# Fitting a minibinder to sirohydrochlorin ferrochelatase

An arginine, with its long flexible stem and positively charged tip, sits beside an isoleucine on a loop of our target, sirohydrochlorin ferrochelatase from Bacillales. We explore the site around it with a helical minibinder of 63 residues. All structures and outcomes here are computed predictions, and none is a measurement.

Target sequence: MQAVLFVGHGSRIQEGNEQLKAFVEGAKEKIDVPIQETCFLELAAPSIIEGAEACIQKGADALAVVPVFLLEAGHIKNDIPAELEKVKQQYPNVFIQYGNPFGIEGKIFDVLLQRLQKRGYYQGQAADILLVGRGSSDKHAIADFYTIASRLAEKTQINVETAFLAAASPTFDEGLETVKHSRNDVVYVLPYLLFTGVLMQEMQRKINKMNQDTSASVVLCDFLGFDEQLMIILKKRVTETMNKPEYEIGGGHHV

Starting binder: MEEIIKLIKTEEDFEKIKKEVDEYLDKQNLDDEEFFEIYRALMERFKDNKEIQGKLLEYFFYN

The two are predicted to dock like this:
Amino acid sequence: MQAVLFVGHGSRIQEGNEQLKAFVEGAKEKIDVPIQETCFLELAAPSIIEGAEACIQKGADALAVVPVFLLEAGHIKNDIPAELEKVKQQYPNVFIQYGNPFGIEGKIFDVLLQRLQKRGYYQGQAADILLVGRGSSDKHAIADFYTIASRLAEKTQINVETAFLAAASPTFDEGLETVKHSRNDVVYVLPYLLFTGVLMQEMQRKINKMNQDTSASVVLCDFLGFDEQLMIILKKRVTETMNKPEYEIGGGHHV
Amino acid sequence: MEEIIKLIKTEEDFEKIKKEVDEYLDKQNLDDEEFFEIYRALMERFKDNKEIQGKLLEYFFYN
């Protein structure tokens, strides 16, 4: 029997874990698969092993593992595969398929445009965008983020600067310093994040402090969050994953 | 709270800091501001180590 196992990262902030579960529950209603479970890589229950076991106990012999992540980085390439190896060792007769994250989909740009428009963006506006990512030590994840920024600049005809919360340069503070000297009337700070919790409050605090000293209006947009458009991408990833060959655990790197 | 912040600022060994912070967070019912105060102290302590800052962001926040 076919199962889908959705894998989130997990957070010490339970609100993030609850939001991910609620998002996945919405997607499950639109997916015609008999067994669907949600698990977390770390910091929340159930774990990947526990989620896989729950599927198997319900009669699954095929497991489509779908990461609920924006971009491909270390967790997608290494950490989730390591957990799937443990599942395969305990359940060698279970057919495991491993899917891709959200990646760079056209619907993501629809979400980004909606976030800008909600704060007053219109086509032809004299503005700048500061696109804020989490950051990564993985150079391919960083290159994907730059591709997103470039395509957003193409779609809006607006200069898009980038900044990162951690693990890459420039930092959010450095990115803010860059855009505070803009000669345009408005700068949109656009968080490319699924969940931020108290990070939104900190970004807003820094922006409020900077607005006291700048001629440009710097406006914080809503983050991506678990948007309905992302649910459409998630359904696409489930279908694609179920059409993949078995994931070759321990045999080499397959993308 | 003051003791864990002092440890974060003065201890050289990241693994010891992580262990002590984990134990503190498990034992305390922190509100969001107290939780974020610990996060800020850790990010400042490791401001010159982007790899550790990435790990701290993952540890505290989902993305």
């Amino acid at each position: 029997m076919q199962a889908v196992l959705f894998v989130g990262h997990g957070s010490r902030i339970q609100e993030g874990n609850e939001q991910l579960k609620a998002f996945v529950e919405g997607a499950k209603e639109k997916i015609d698969v008999p067994i669907q479970e949600t698990c977390f890589l770390e910091l929340a229950a159930p774990s990947i092993i526990e989620g896989a076991e729950a599927c198997i106990q319900k009669g699954a012999d095929a497991l489509a593992v779908v990461p609920v992540f924006l971009l491909e980085a270390g967790h997608i390439k290494n950490d989730i595969p390591a957990e799937l190896e443990k599942v395969k060792q305990q359940y060698p007769n279970v057919f495991i398929q491993y899917g891709n994250p959200f990646g760079i989909e056209g619907k993501i740009f629809d979400v980004l445009l909606q976030r800008l428009q909600k704060r007053g963006y219109y086509q032809g506006q004299a503005a700048d965008i500061l696109l804020v990512g989490r950051g990564s030590s993985d150079k391919h994840a960083i290159a994907d983020f730059y591709t997103i920024a470039s395509r957003l600049a193409e779609k809006t005809q607006i200069n898009v600067e980038t900044a990162f919360l951690a693990a890459a340069s420039p930092t959010f503070d450095e990115g803010l310093e860059t855009v505070k000297h803009s000669r345009n009337d408005v700068v949109y700070v656009l968080p490319y994040l699924l969940f931020t919790g108290v990070l939104m409050q900190e970004m807003q605090r820094k922006i409020n402090k900077m607005n006291q000293d700048t001629s440009a209006s710097v406006v914080l947009c809503d983050f991506l969050g678990f948007d309905e458009q992302l649910m459409i991408i998630l359904k696409k990833r489930v279908t694609e994953t179920m059409n993949k060959p078995e994931y070759e655990i321990g045999g080499g790197h397959h993308v | 709270m003051e003791e864990i912040i002092k440890l974060i600022k003065t201890e050289e060994d990241f693994e010891k800091i992580k262990k002590e912070v984990d134990e503190y967070l498990d034992k305390q019912n922190l509100d969001d501001e107290e939780f974020f105060e610990i996060y800020r102290a850790l990010m400042e302590r490791f401001k010159d180590n982007k790899e550790i800052q990435g790990k701290l962001l993952e540890y505290f926040f989902y993305n």

Every mutation is in the binder. Each variant is built from, and compared with, the best design so far, called the reference.

## Variant 1

Which label fits aspartate 22 to glutamate: beneficial, detrimental or neutral?

Prediction: Neutral. The mutation lengthens an acidic side chain in the binder's second helix. Neither version settles convincingly on the target, so there are no contacts to compare. The starting design remains the reference.

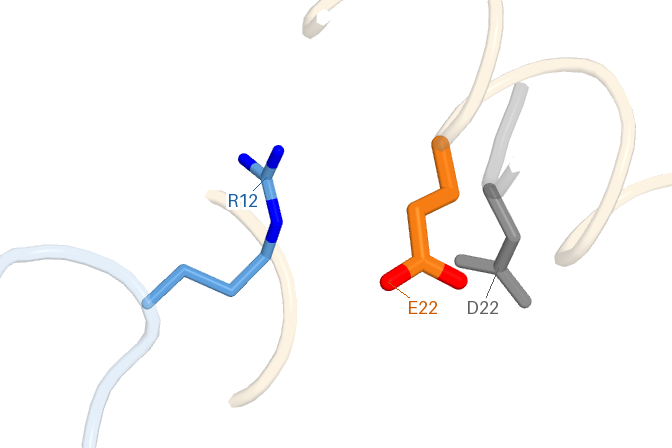
Aspartate 22 to glutamate with target Arg12, showing the old side chain in gray, the new in orange and the target in blue. The close-ups each come from a single predicted structure, whose polar contacts are dashed; the text follows the consensus of the predictions, so the two can differ.

## Variant 2

Would phenylalanine 35 to lysine tighten or loosen the modelled grip on the target?

Prediction: Tighten it greatly. A binder that had no reliable placement now has one. Lys35, in its third helix, hydrogen-bonds to the backbone of target Arg12 and rests against target Ile13. Lysine probably suits this loop because it offers both a nonpolar stem and a hydrogen-bond donor, which phenylalanine lacks. This variant becomes the reference.

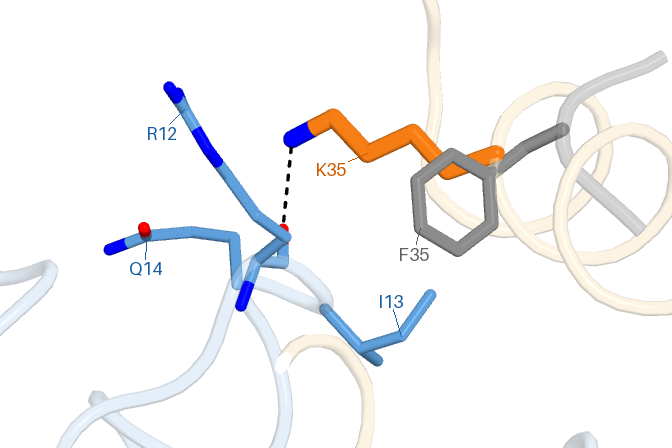
Phenylalanine 35 to lysine, with target Arg12, Ile13 and Gln14.

## Variant 3

Are tyrosine 39 to phenylalanine, lysine 50 to phenylalanine and tyrosine 62 to leucine together expected to increase affinity?

Prediction: No; a decrease is expected. Binder position 39 makes no lasting contact either way. Position 50 trades a hydrogen bond to target Ser169 for packing along Ala167, Ala168 and Ser169. In the binder's tail, Tyr62 lies against target His9, Phe69, His75 and Arg134, whereas leucine keeps His9 and moves toward Gly10, Leu20 and Phe195. Losing the aromatic ring may hurt, but the mutations cannot be judged separately. None is kept.

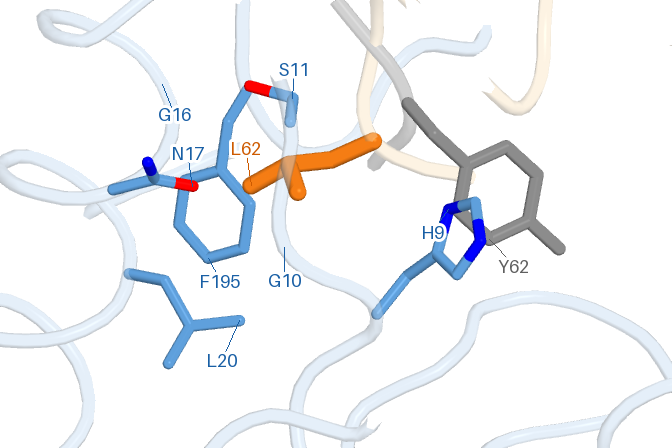
Tyrosine 62 to leucine, with target His9, Gly10, Leu20 and Phe195.

## Variant 4

Is leucine 25 to aspartate beneficial, detrimental or neutral?

Prediction: Detrimental. Leu25, in the binder's second helix, leans on target Arg12, and aspartate replaces that contact with a salt bridge. Charged groups must shed water to pair, so in this setting the bridge may not repay the lost packing. The reference stands.

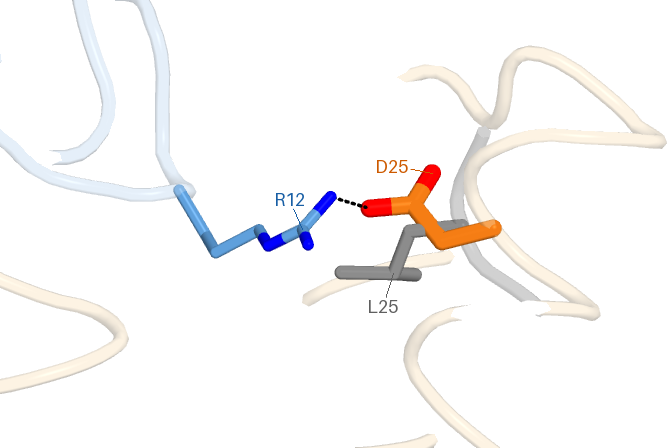
Leucine 25 to aspartate, with target Arg12.

## Variant 5

Would lysine 50 to phenylalanine, tyrosine 59 to glutamine and phenylalanine 60 to tyrosine tighten or loosen the modelled grip?

Prediction: Tighten it. All lie in the binder's fourth helix. Phe50 gives up lysine's hydrogen bond and covers target Ala167, Ala168 and Ser169, while binder Gln53 gains a hydrogen bond to the backbone of target Ala167. Binder Gln59 still meets target Leu43 and the Arg12 backbone, though it no longer packs against that arginine. Binder Tyr60 stays on target Arg12 and Ile13 but loses a backbone bond to the latter.

A ring plausibly suits the alanine-rich loop, although no mutation can take sole credit. All three enter the reference.

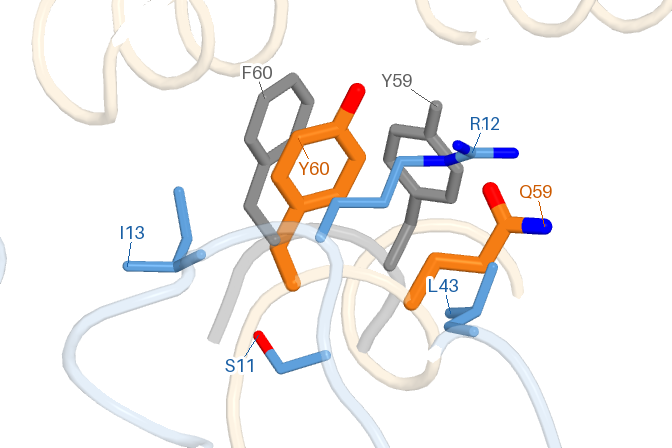
Tyrosine 59 to glutamine and phenylalanine 60 to tyrosine, with target Ser11, Arg12, Ile13 and Leu43.

## Variant 6

Is glycine 54 to serine expected to increase affinity?

Prediction: No; essentially no change is expected. Gly54, in the binder's fourth helix, only grazes target Ser137 and Ala167. Serine hydrogen-bonds to the side chain and backbone of target Ser137, but these bonds may merely replace ones made with water. Glycine stays.

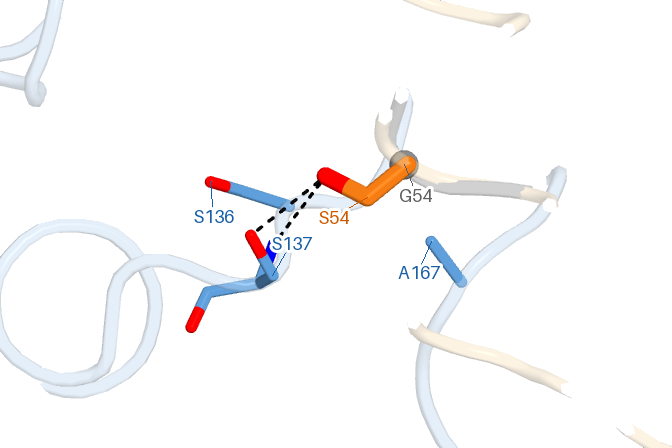
Glycine 54 to serine, with target Ser136, Ser137 and Ala167.

## Variant 7

Which label fits aspartate 32 to glycine, lysine 35 to glutamate and phenylalanine 61 to tyrosine: beneficial, detrimental or neutral?

Prediction: Strongly detrimental. Binder Asp32 hydrogen-bonds to the backbone of target Gln14 and Glu15, while glycine holds nothing. Glutamate at binder position 35 cannot donate lysine's bond to the target Arg12 backbone. Binder Phe61 touches target Ile13, Arg134, Phe195, Val198 and Leu199, of which tyrosine retains only Val198 and Leu199. Any of these losses could matter, and the set is dropped.

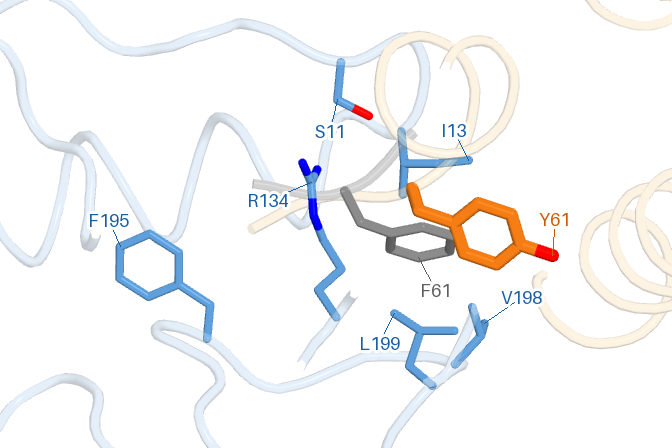
Phenylalanine 61 to tyrosine, with target Ile13, Arg134, Phe195, Val198 and Leu199.

## Variant 8

Would aspartate 32 to asparagine tighten or loosen the modelled grip?

Prediction: Loosen it sharply. The side chains are similar in shape, yet the binder no longer finds a dependable position. Target Gln14 and Glu15 begin a helix, where exposed backbone NH groups welcome a negative charge. Binder Asp32 probably caps that helix better than a neutral amide can, despite the like charge on target Glu15. Aspartate stays.

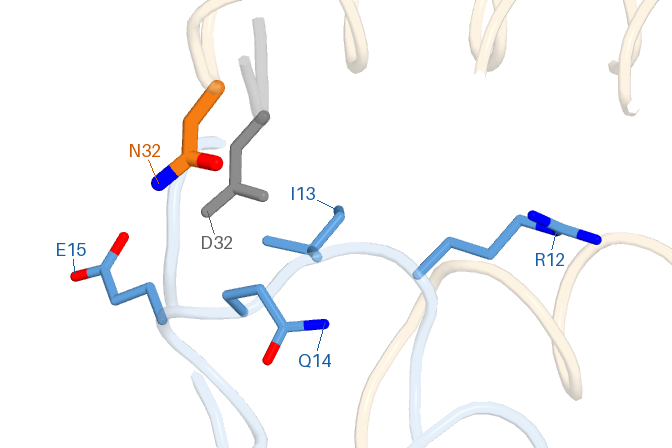
Aspartate 32 to asparagine, with target Arg12, Ile13, Gln14 and Glu15.

## Variant 9

Are lysine 35 to glutamine, phenylalanine 36 to valine and glutamine 59 to valine expected to increase affinity?

Prediction: No; a large decrease is expected. Binder position 35 loses its bond to the target Arg12 backbone. The smaller binder Val36 still reaches target Val198, and binder Val59 preserves the backbone pairing with target Arg12. However, the whole binder shifts, and its Asp32 lets go of the target Gln14 backbone. Weaker anchoring of the binder's third helix is a possible cause. None of the mutations is kept.

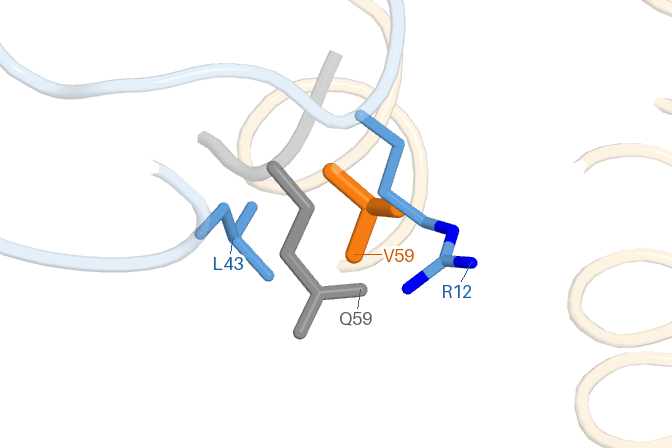
Glutamine 59 to valine, with target Arg12 and Leu43.

## Variant 10

Is tyrosine 60 to aspartate beneficial, detrimental or neutral?

Prediction: Strongly detrimental. Binder Tyr60 lies across target Arg12 and Ile13, with its backbone bonded to Ser11. Aspartate only skims this loop. The binder moves, breaking the backbone bonds from its Gln59 to target Arg12 and from its Phe61 to target Arg134. The ring seems to steady its neighbors in a way a short acid cannot, and it is retained.

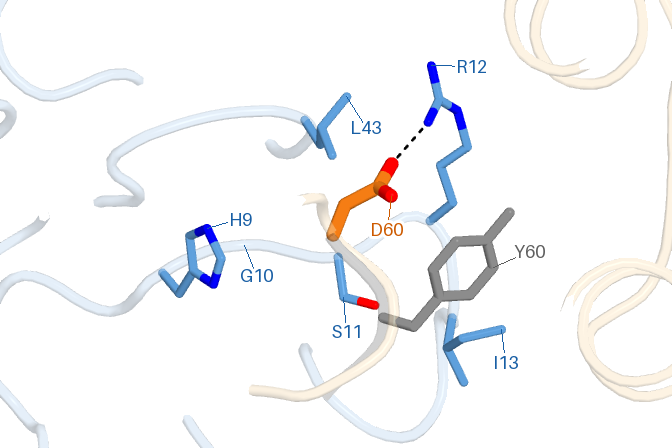
Tyrosine 60 to aspartate, with target Ser11, Arg12, Ile13 and Leu43.

## Variant 11

Would leucine 25 to glutamate, aspartate 32 to phenylalanine and phenylalanine 61 to isoleucine tighten or loosen the modelled grip?

Prediction: Loosen it greatly. Binder Glu25 swaps packing for a salt bridge with target Arg12, while binder Asp26 loses its own bridge. Binder Phe32 finds target Ile13, Gly197 and Val198 but cannot cap the helix. Binder Ile61 loses target Phe195 and the backbone bond to Arg134. Given variant 8, removing the aspartate is a likely contributor. The reference is unchanged.

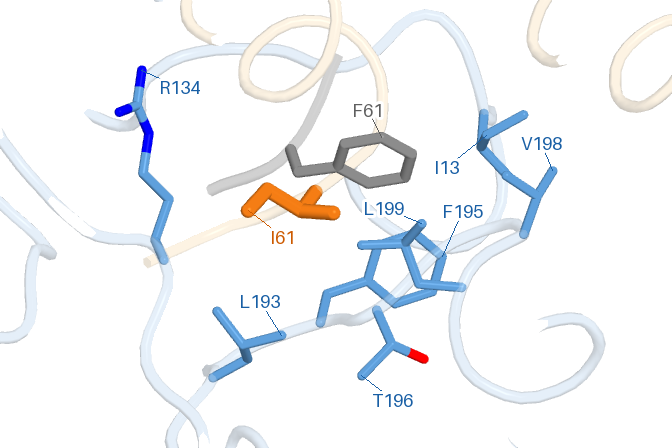
Phenylalanine 61 to isoleucine, with target Arg134, Phe195, Thr196 and Leu199.

## Variant 12

Is leucine 57 to tyrosine expected to increase affinity?

Prediction: No; a large decrease is expected. Leu57, in the binder's fourth helix, fits against target Arg134, Gly135 and Ala166. Tyrosine reaches on to target Leu165 and Leu199, but binder Phe61 parts from target Arg134, and binder Tyr62 loses its hydrogen bond to target Asn17. The added bulk appears to dislodge the tail, so leucine stays.

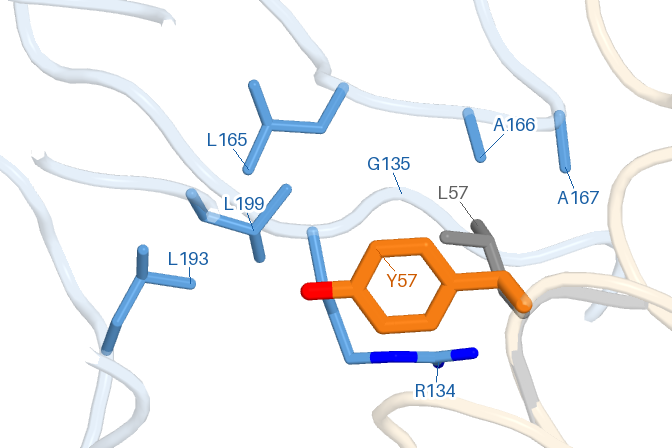
Leucine 57 to tyrosine, with target Arg134, Gly135, Leu165, Ala166 and Leu199.

## Variant 13

On the present reference, is leucine 25 to aspartate beneficial, detrimental or neutral?

Prediction: Beneficial. Leucine's packing against target Arg12 disappears, and this time aspartate has no stable partner on the target. Elsewhere, binder Lys35 settles onto target Arg12 and Ile13, and binder Phe36 also gains target Ile13, although binder Asp26 loses its salt bridge.

The mutated residue's own contacts do not explain the gain, which may be indirect. The same mutation hurt before variant 5, so its effect evidently depends on the surrounding sequence. It now joins the reference.

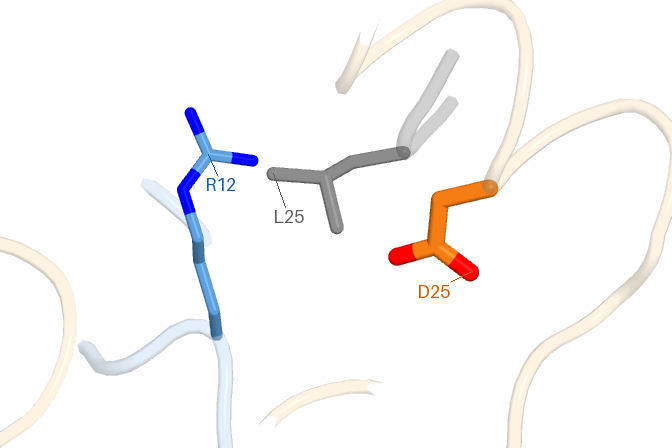
Leucine 25 to aspartate, with target Arg12.

## Variant 14

Would leucine 57 to valine tighten or loosen the modelled grip?

Prediction: Neither, likely. Valine gives up target Gly135 but still meets Arg134 and Ala166. This position seems to accept a smaller aliphatic side chain much more readily than tyrosine's ring. The reference keeps leucine.

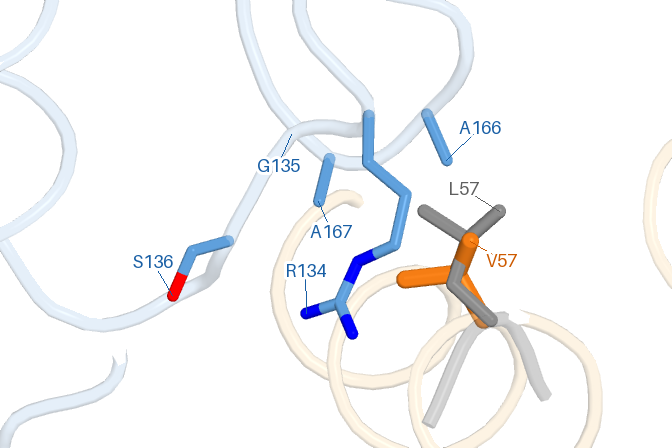
Leucine 57 to valine, with target Arg134, Gly135 and Ala166.

## Variant 15

Are aspartate 32 to methionine, glycine 54 to aspartate and tyrosine 62 to leucine expected to increase affinity?

Prediction: No; a large decrease is expected. Binder Asp54 gains a salt bridge to target Arg134 and hydrogen bonds to Ser137, but binder Met32 retains only target Ile13. In the reference, binder Tyr62 nestles among target His9, Gly10, Gly16, Leu20, Leu194 and Phe195 and hydrogen-bonds to Asn17, whereas leucine just brushes Ser11. The vacated pocket and lost helix cap probably outweigh the new polar contacts. The set is dropped.

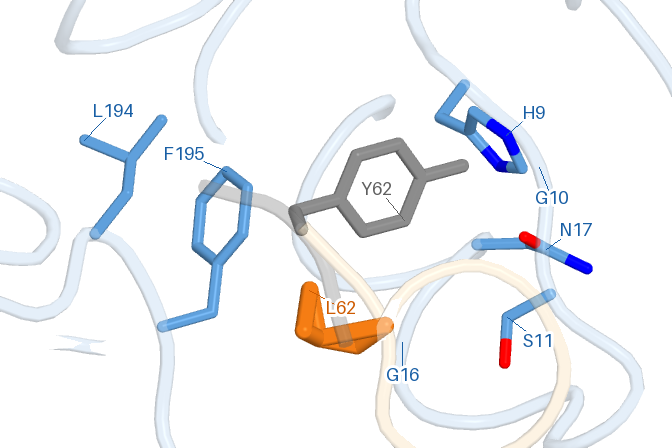
Tyrosine 62 to leucine, with target His9, Ser11, Asn17, Leu194 and Phe195.

## Variant 16

Which label fits glutamate 58 to glycine: beneficial, detrimental or neutral?

Prediction: Detrimental. The binder's backbone bond to target His9 survives, but the packing against target His75 is gone. Glycine's flexibility may also unsettle the binder's fourth helix. Glutamate stays.

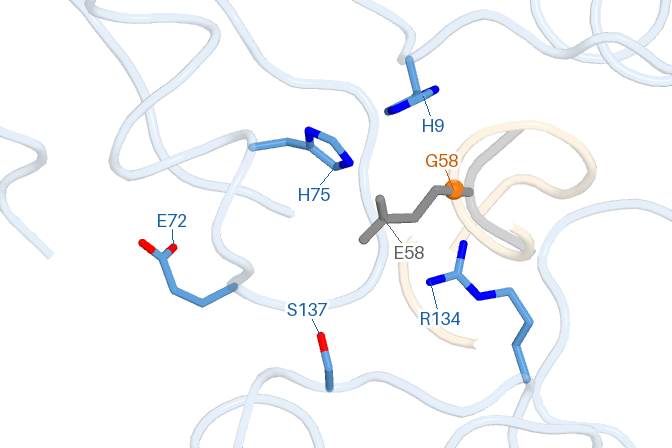
Glutamate 58 to glycine, with target His9 and His75.

## Variant 17

Would lysine 18 to glutamate tighten or loosen the modelled grip?

Prediction: Loosen it. Lys18, in the binder's second helix, hardly reaches target Arg12, and glutamate forms no lasting contact despite its complementary charge. Binder Phe61 loses its packing against target Arg134, but the local contacts offer no clear explanation. Lysine stays.

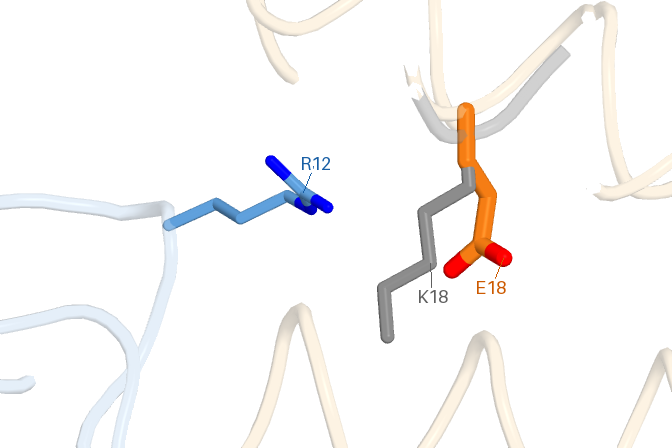
Lysine 18 to glutamate, with target Arg12.

## What the predictions favor

The best design is variant 13, predicted to bind far better than the start and with a confidently modelled interface. It carries leucine 25 to aspartate, phenylalanine 35 to lysine, lysine 50 to phenylalanine, tyrosine 59 to glutamine and phenylalanine 60 to tyrosine.

Final binder: MEEIIKLIKTEEDFEKIKKEVDEYDDKQNLDDEEKFEIYRALMERFKDNFEIQGKLLEQYFYN

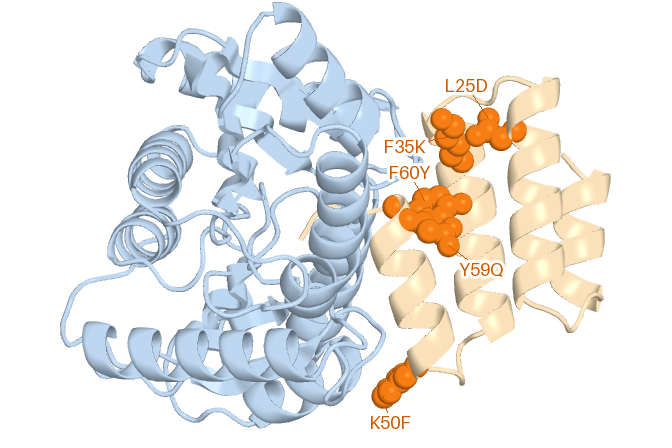
The final complex, with the target pale blue, the binder pale orange and side chains that differ from the start as orange spheres.

In the binder's third helix, the predictions favor aspartate at 32 to meet the backbone of target Gln14 and Glu15, and lysine at 35 to engage target Arg12 and Ile13. Binder Phe36 adds nonpolar contact with target Ile13, Phe195 and Val198.

In the fourth helix and tail, they favor leucine or valine at 57, glutamate over glycine at 58, and an aromatic ring at 60 over target Arg12 and Ile13. The best model also places binder Phe50 on the target's alanine-rich loop, binder Phe61 against target Arg134 and Phe195, and binder Tyr62 in the pocket by target Asn17, though these positions change only alongside others. Aspartate at binder position 25 helps only in the later sequence background.

The predictions argue against removing the charge at binder position 32, putting a bulky ring at 57 or replacing the ring at 60 with an acid. They also discourage trading packing for salt bridges to the target's arginines.